# Interface mutations in a minibinder against a Leisingera nucleotidyltransferase domain-containing protein

The binder covers a surface of the Leisingera nucleotidyltransferase domain-containing protein made up of strands, their adjoining loops and a helical region near the C terminus. Hydrophobic side chains lie there among several glutamates. The binder itself is a three-helix minibinder of 63 residues.

Target sequence: MQLPQINLSHDSYRSSLYFGGRETRMTRFEVLQEQRRQLHLKAAKAAWQTIHSELARKGIAHELFGSLAKGDFREHSDIDLMILGKLSCGERAMVRRFAEDTASNAQVKLDLHFAEDLTERTLSALLEH

Starting binder sequence: MSAFMRFLEELYRRLEEVVRRTGSPHKREVLDRFRAELEEARRTGGAREALIRAIRIIMEAAQ

Structure prediction before any mutation:
């Protein structure tokens, strides 16, 4: 049986010797970080699909944006959702409660926006700070 | 014209009025970036994505 050779580059070998076991921790840290990212992405997609299906069923215009929509979702990314159109007070409360509960149950943060809130007054206040 | 396009146009008019009344270099830069998105949407028909980017321009400027 031929023993496996550990073939380290000169720079990699020096880094390993200088820091001891840090090479192993750096590699395992990267694997664990990617696993957390994938789990978070899966949860966010499922929460989004639940929110999307219900809003679509009720005829409430909405759009996903931000990192989930672009495909660069990270471990601590939010679901960014814009509600379009005019809603009654009851509809608005229902959308907020349902969407926030769905995201909370998935342990994903929701950044919920209502486009009707972007009035001249709101825009003026936002841009002063 | 799509609902997204109509709202993008309306949001631009609101922002233009804000900048007209209380203009500053910061607010004018925001308006210019928003206008670029609106003009791109007019050329390509990509109103949905332009609206999303335009809203992000506003929200980032508010931070």
């Amino acid at each position: 049986m031929q023993l496996p050779q550990i073939n380290l580059s000169h720079d990699s070998y020096r880094s390993s010797l200088y820091f001891g076991g840090r090479e192993t921790r750096m590699t395992r840290f990267e694997v664990l970080q990617e696993q957390r990212r994938q789990l978070h992405l899966k949860a966010a997609k499922a929460a989004w699909q639940t929110i999307h299906s219900e809003l679509a069923r009720k005829g409430i215009a909405h759009e996903l944006f931000g990192s989930l929509a672009k495909g660069d979702f990270r471990e601590h990314s939010d679901i960014d959702l814009m509600i379009l159109g005019k809603l009654s007070c009851g509809e608005r409360a229902m959308v907020r409660r349902f969407a926030e509960d769905t995201a909370s149950n998935a342990q994903v943060k929701l950044d919920l926006h209502f486009a009707e809130d972007l009035t001249e007054r709101t825009l003026s206040a936002l841009l002063e700070h | 014209m799509s609902a997204f396009m109509r709202f993008l146009e309306e949001l631009y008019r609101r922002l233009e009025e804000v900048v007209r009344r209380t203009g500053s270099p910061h607010k004018r830069e925001v308006l210019d970036r928003f206008r670029a998105e609106l003009e791109e949407a007019r050329r390509t028909g990509g109103a949905r994505e332009a609206l999303i980017r335009a809203i992000r321009i506003i929200m980032e400027a508010a931070q």

All structures and binding outcomes described here are computed predictions, not measurements. The variants form a ranked series in which each is made from, and compared with, the best design so far. Mutations always refer to the binder.

## Step 1: p.Val18Leu

Binder Val18, in helix 1, rests against target Glu120 and Ser124. The p.Val18Leu variant is predicted to bind the target far worse and is dropped. No reliable pose emerges, but the longer leucine may crowd a close approach to the target helix.

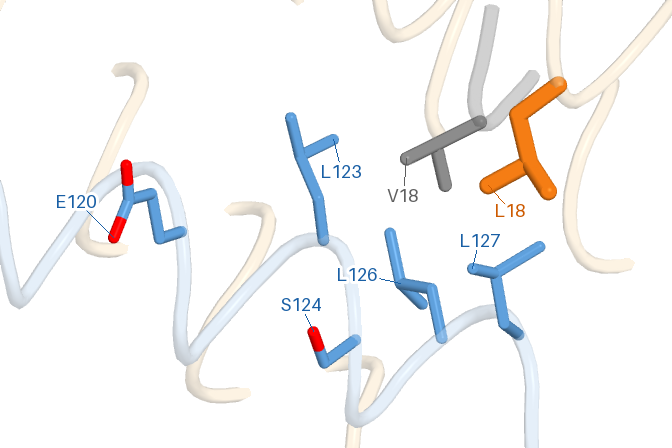
Close-up of p.Val18Leu, with the old side chain in gray, the new one in orange and target Glu120, Leu123, Ser124, Leu126 and Leu127 in blue. Only one of the repeated predictions is pictured each time, with dashes for its possible hydrogen bonds; some don't hold up in repeat predictions, and the text doesn't count them.

## Step 2: p.Val30Met

Binder Val30, in helix 2, contacts target Leu127. Introducing p.Val30Met brings a large decline in predicted binding, so valine stays. The complex cannot be modelled with confidence. Methionine is also hydrophobic, which points to its length or flexibility as a possible cause.

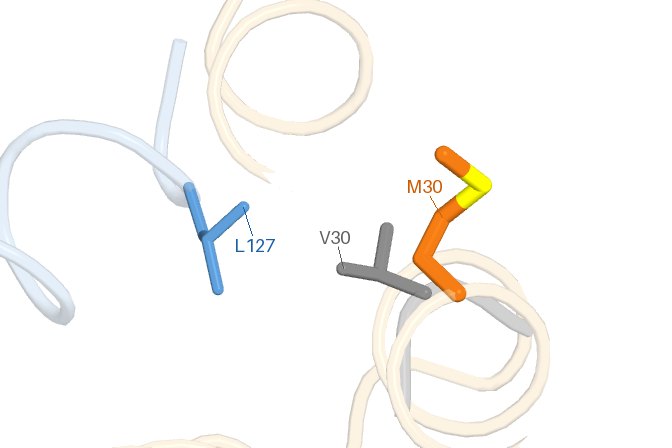
The p.Val30Met variant laid onto the earlier pose, beside target Leu127.

## Step 3: p.Arg56Phe and p.Ala62Ser

In binder helix 3, Arg56 grazes target Phe65 and Ala62 sits against target Leu126. Modelled with the target, the double variant appears to be a weaker binder and is set aside. Its placement is uncertain. Removing a charge or putting a hydroxyl beside leucine could each be costly, and this step does not separate them.

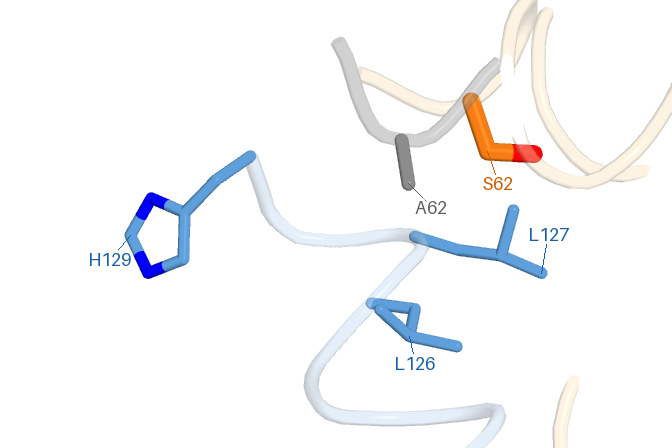
The p.Ala62Ser site laid onto the earlier pose, with target Leu126, Leu127 and His129.

## Step 4: p.Arg14Lys

Binder Arg14, in helix 1, hydrogen-bonds to the backbone of target Leu118 and lies against target Thr119 and Glu120. Built from the starting design, the p.Arg14Lys variant is predicted to be neither appreciably stronger nor weaker, and is not adopted.

Lysine keeps those contacts, but the pose shifts. Binder Phe7 gains target Lys86 and Glu116, and binder Leu11 gains target Leu123. Meanwhile, binder Phe4 leaves target Leu84, and binder Arg48 loses its packing and salt bridge with target Glu63. These changes may roughly cancel.

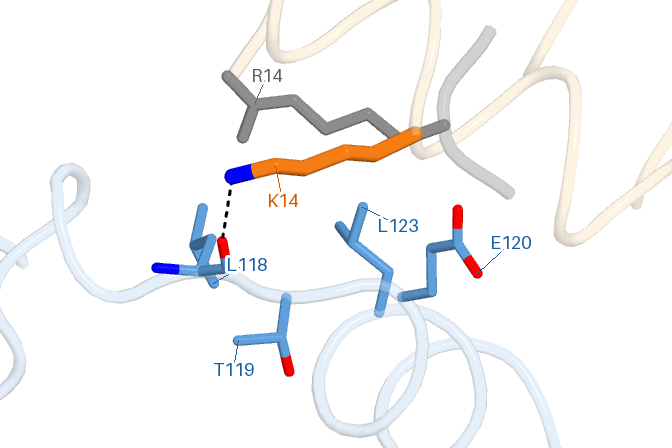
Close-up of p.Arg14Lys with target Leu118, Thr119, Glu120 and Leu123.

## Step 5: p.Ile52Tyr

Binder Ile52, in helix 3, leans on target Phe65. In a word, predicted binding with p.Ile52Tyr is worse, and isoleucine is retained. The model yields no dependable arrangement, though a larger, rigid ring may fit poorly here.

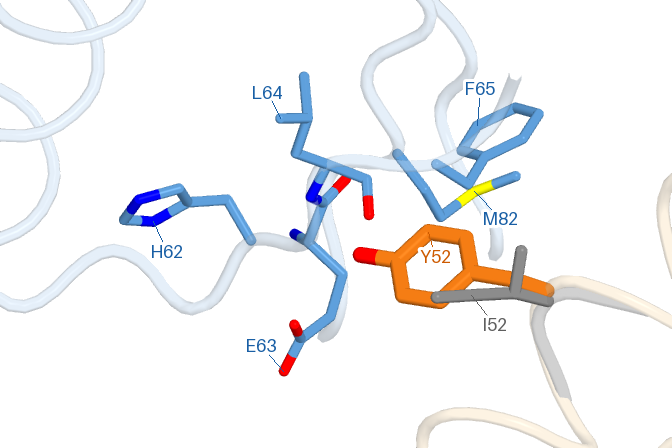
The p.Ile52Tyr variant laid onto the earlier pose, with target His62, Glu63, Leu64, Phe65 and Met82.

## Step 6: p.Lys27Arg

Binder Lys27, in helix 2, lies along target Leu127 and forms a salt bridge with target Glu128. The p.Lys27Arg variant is computed to bind far worse and is discarded. Its contacts cannot be assigned reliably. Since the charge is unchanged, the bulk or geometry of the guanidinium group may be responsible.

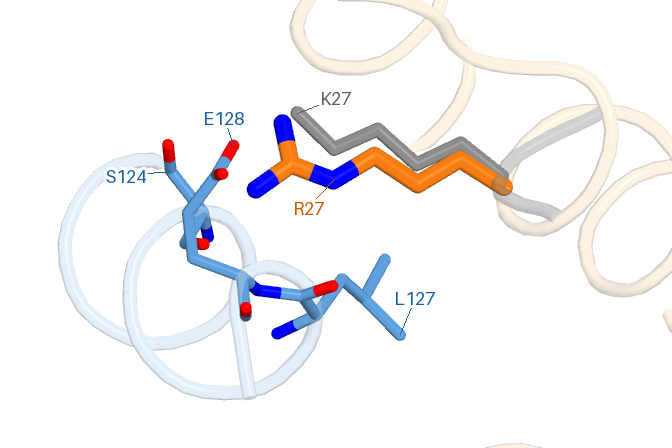
The p.Lys27Arg variant laid onto the earlier pose, with target Ser124, Leu127 and Glu128.

## Step 7: p.Phe7Arg and p.Val18Leu

In binder helix 1, Phe7 touches target Ala115, while Val18 meets target Glu120 and Ser124. Introducing both mutations gives a steep decline in predicted binding, and the starting design stands. No trustworthy pose results. Because p.Val18Leu is very damaging alone, little can be inferred about arginine at position 7.

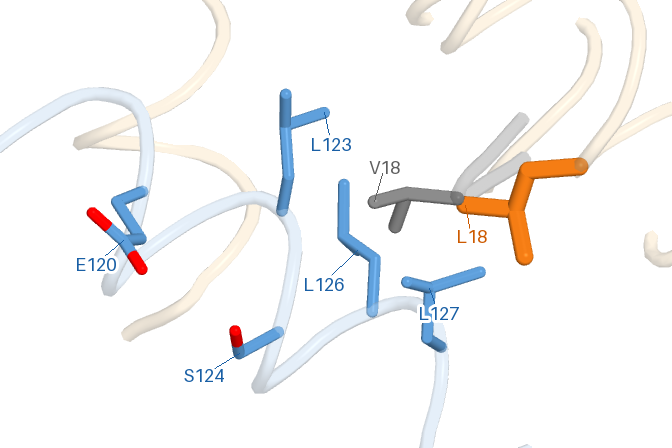
The p.Val18Leu site with target Glu120, Leu123, Ser124, Leu126 and Leu127.

## Step 8: p.Phe4Tyr and p.Arg6Glu

In binder helix 1, Phe4 packs against target Glu63 and Leu84, whereas Arg6 has no consistent target contact. The modelled double variant appears to be a stronger binder and becomes the best design so far.

Binder Tyr4 now rests on target Ala61. Binder Phe7 gains target Glu116, binder Met59 gains target Phe65, and binder Arg56 forms a salt bridge with target Glu63. Packing is lost between binder Arg48 and target Glu63, and between binder Ile55 and target Leu118. The added hydroxyl may encourage this reseating, but the charge reversal could act indirectly, so neither mutation can be credited alone.

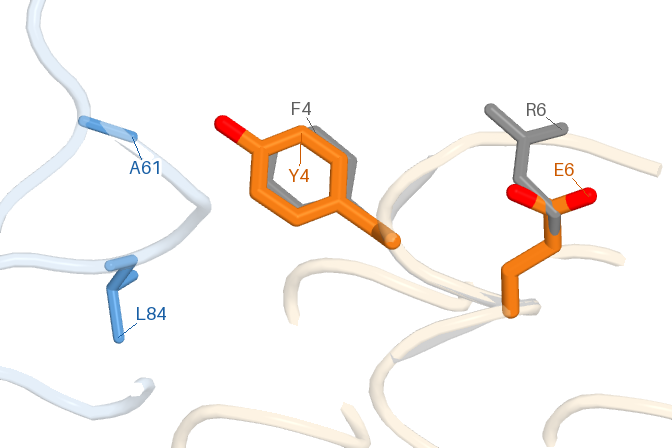
Close-up of p.Phe4Tyr and p.Arg6Glu, with the old binder laid onto the new pose near target Ala61 and Leu84.

## Step 9: p.Arg14Tyr and p.Ala61Phe

Binder Arg14 bonds to the target Leu118 backbone and contacts target Thr119 and Glu120. Binder Ala61, in helix 3, only brushes target Leu127. Built from the step 8 design, this variant is predicted to be much the weaker binder and is rejected. Its binding mode is unresolved. Tyrosine may be unable to supply the backbone bond, or phenylalanine may crowd the interface edge.

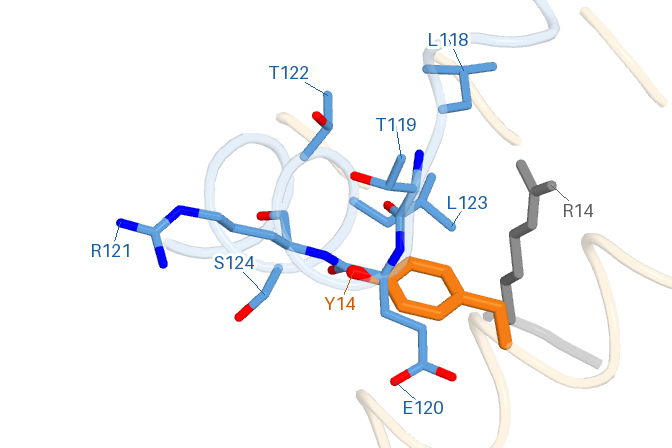
The p.Arg14Tyr site laid onto the earlier pose, with target Leu118 through Ser124.

## Step 10: p.Arg14His and p.Glu17Asp

Binder Arg14 and Glu17, a turn apart in helix 1, both touch target Glu120, and the arginine also bonds to the target Leu118 backbone. The prediction for this pair is, in a word, worse, and neither mutation is kept.

Binder His14 still meets target Thr119 and Glu120 but lacks the hydrogen bond, perhaps because it is too short. Binder Asp17 contacts target Glu120, placing like charges close together. Either effect could outweigh a new contact between binder Val18 and target Leu123.

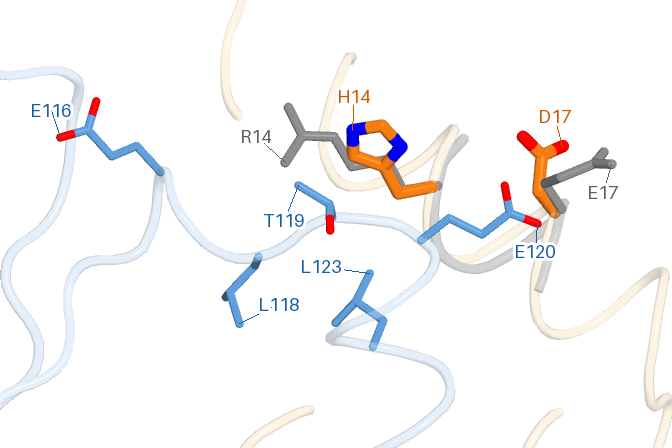
Close-up of p.Arg14His and p.Glu17Asp with target Glu116, Leu118, Thr119, Glu120 and Leu123.

## Step 11: p.Phe7Leu and p.Lys27Ala

Binder Phe7 lies against target Ala115 and Glu116, and binder Lys27 engages target Leu127 and Glu128. The double variant is predicted to bind about as well and is not carried forward.

Binder Leu7 only skims target Gly85 and Ala115. Binder Ala27 loses the salt bridge but still touches target Leu127, now joined by binder His26. Neither the aromatic ring nor the salt bridge seems essential, although opposing effects could be hidden in the pair.

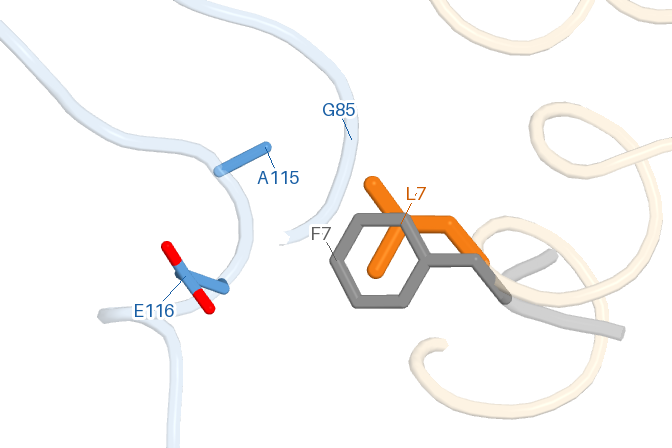
The p.Phe7Leu site with target Gly85, Ala115 and Glu116.

## Step 12: p.Val18Leu and p.Leu51Arg

Binder Val18 abuts target Glu120 and Ser124, and binder Leu51, in helix 3, lightly touches target Leu84. Introducing the pair produces a large fall in computed binding, so both are dropped. The variant cannot be placed confidently. Leucine at position 18 could suffice to explain this, though a charge beside target Leu84 may add to the cost.

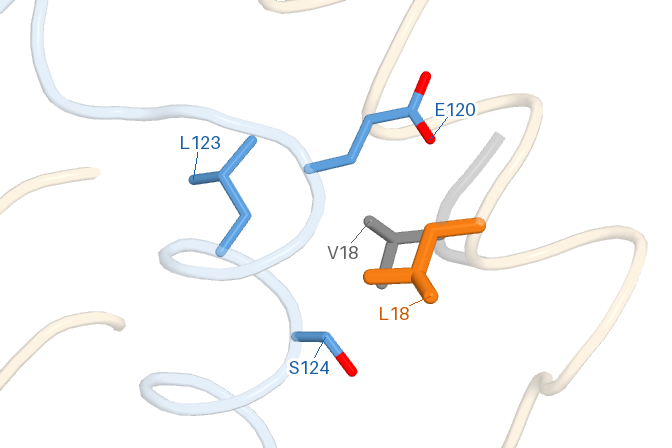
The p.Val18Leu site laid onto the earlier pose, with target Glu120, Leu123 and Ser124.

## Step 13: p.Leu11Lys and p.Val18Ala

In binder helix 1, Leu11 packs against target Leu118, and Val18 against target Glu120 and Ser124. In the model, this variant appears to be a far weaker binder and is not retained. No credible pose is obtained. Lysine brings charge into a hydrophobic contact and alanine removes packing surface, either of which might account for the loss.

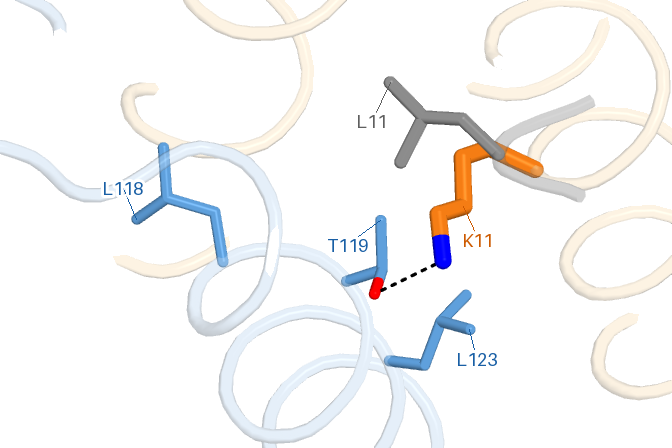
The p.Leu11Lys site with target Leu118, Thr119 and Leu123.

## Step 14: p.Phe7Gln

Binder Phe7 contacts target Ala115 and Glu116. Built from the step 8 design, the p.Phe7Gln variant is predicted to be by far the stronger binder and becomes the best design so far.

Binder Gln7 settles against target Gly85 and hydrogen-bonds to its backbone. Binder Tyr4 also reaches that glycine and gains hydrogen bonds to the backbone of target Gly59 and Ala61. Glycine leaves its main chain accessible, which probably suits an amide able to bond where the phenylalanine and leucine side chains cannot.

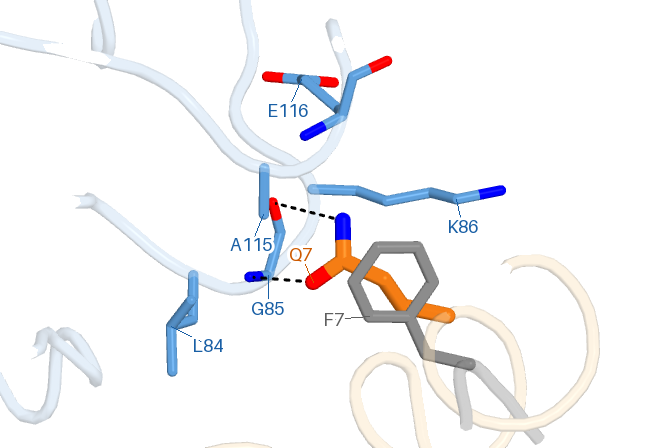
Close-up of p.Phe7Gln with target Leu84, Gly85, Lys86, Ala115 and Glu116.

## Step 15: p.Arg48Phe and p.Met59Phe

In binder helix 3, Arg48 now touches target Ala61, and Met59 lies on target Phe65 and Met82. Predicted binding is, in a word, worse, and the step 14 design stands.

Binder Phe48 meets target Leu84, while binder Phe59 keeps the methionine's partners and adds target His113 and Leu126. Binder Arg56 gains packing on target Glu63. However, binder Tyr4 loses its backbone hydrogen bonds and binder Ile55 leaves target Leu84. The added aromatic bulk may displace interactions worth more than those it creates.

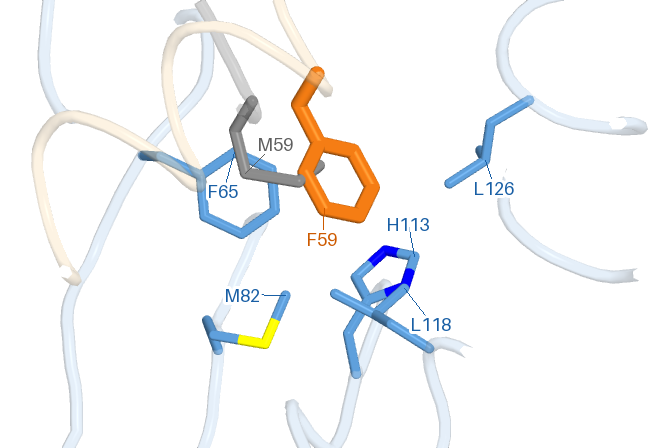
The p.Met59Phe site with target Phe65, Met82, His113, Leu118 and Leu126.

## Step 16: p.Arg14Lys

Binder Arg14 still bonds to the target Leu118 backbone and lies against target Thr119 and Glu120. The p.Arg14Lys variant is predicted to bind the target far better and is adopted.

Lysine preserves the local contacts, so these do not explain the gain. In binder helix 3, Ile55 and Arg56 gain packing on target Glu63, and Met59 gains target Leu126. The same mutation is about neutral in step 4, suggesting that its value depends on how the intervening mutations seat the binder.

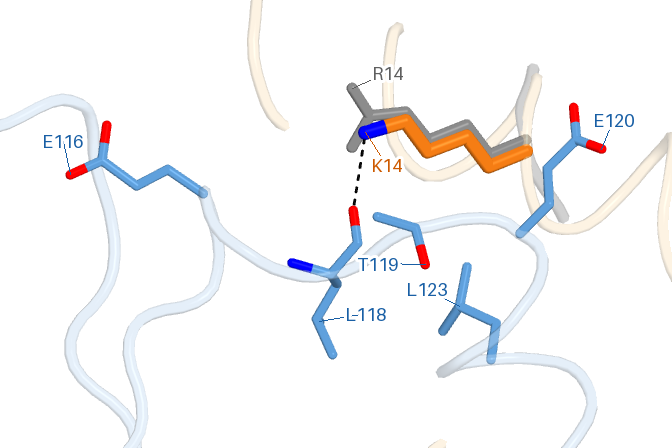
Close-up of p.Arg14Lys with target Glu116, Leu118, Thr119, Glu120 and Leu123.

## The design carrying p.Phe4Tyr, p.Arg6Glu, p.Phe7Gln and p.Arg14Lys

The step 16 variant is the best overall. It is predicted to bind far better than the starting design, and its interface is modelled with confidence.

Final binder sequence: MSAYMEQLEELYRKLEEVVRRTGSPHKREVLDRFRAELEEARRTGGAREALIRAIRIIMEAAQ

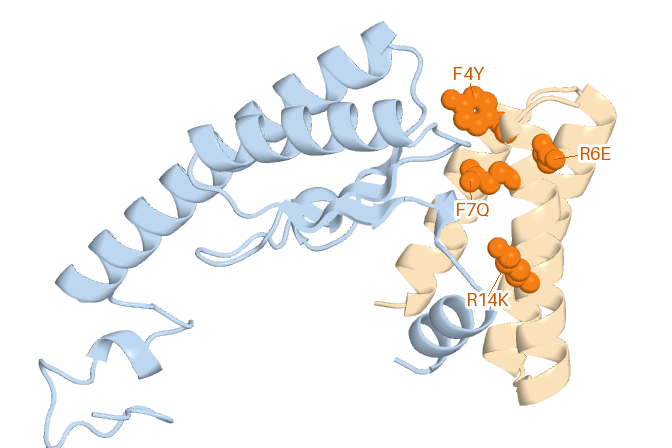
The whole final complex, with the target in pale blue, the binder in pale orange and the side chains that differ from the start as orange spheres.

The predictions favor hydrogen bonds from binder helix 1 to the target backbone: Tyr4 to target Gly59 and Ala61, Gln7 to target Gly85, and, in this background, Lys14 to target Leu118. Salt bridges accompany them, joining binder Glu10, Arg21, Lys27 and Arg56 to target Lys86, Glu120, Glu128 and Glu63, respectively, although the one at position 27 may be dispensable.

Elsewhere the favored side chains are hydrophobic and modest in size. Binder Leu11 covers target Leu118, and binder Val18 fits against target Glu120 and Ser124. Binder Leu51, Ile52 and Ile55 gather around target Leu84, while binder Ile58, Met59 and Ala62 together cover target Leu123, Phe65 and Leu126.

The predictions argue most directly against larger replacements in the binder: leucine at position 18, arginine at 27, methionine at 30 and tyrosine at 52. Paired mutations suggest, less firmly, avoiding rings at position 14, charges at 11 and 51, and extra aromatic bulk along helix 3.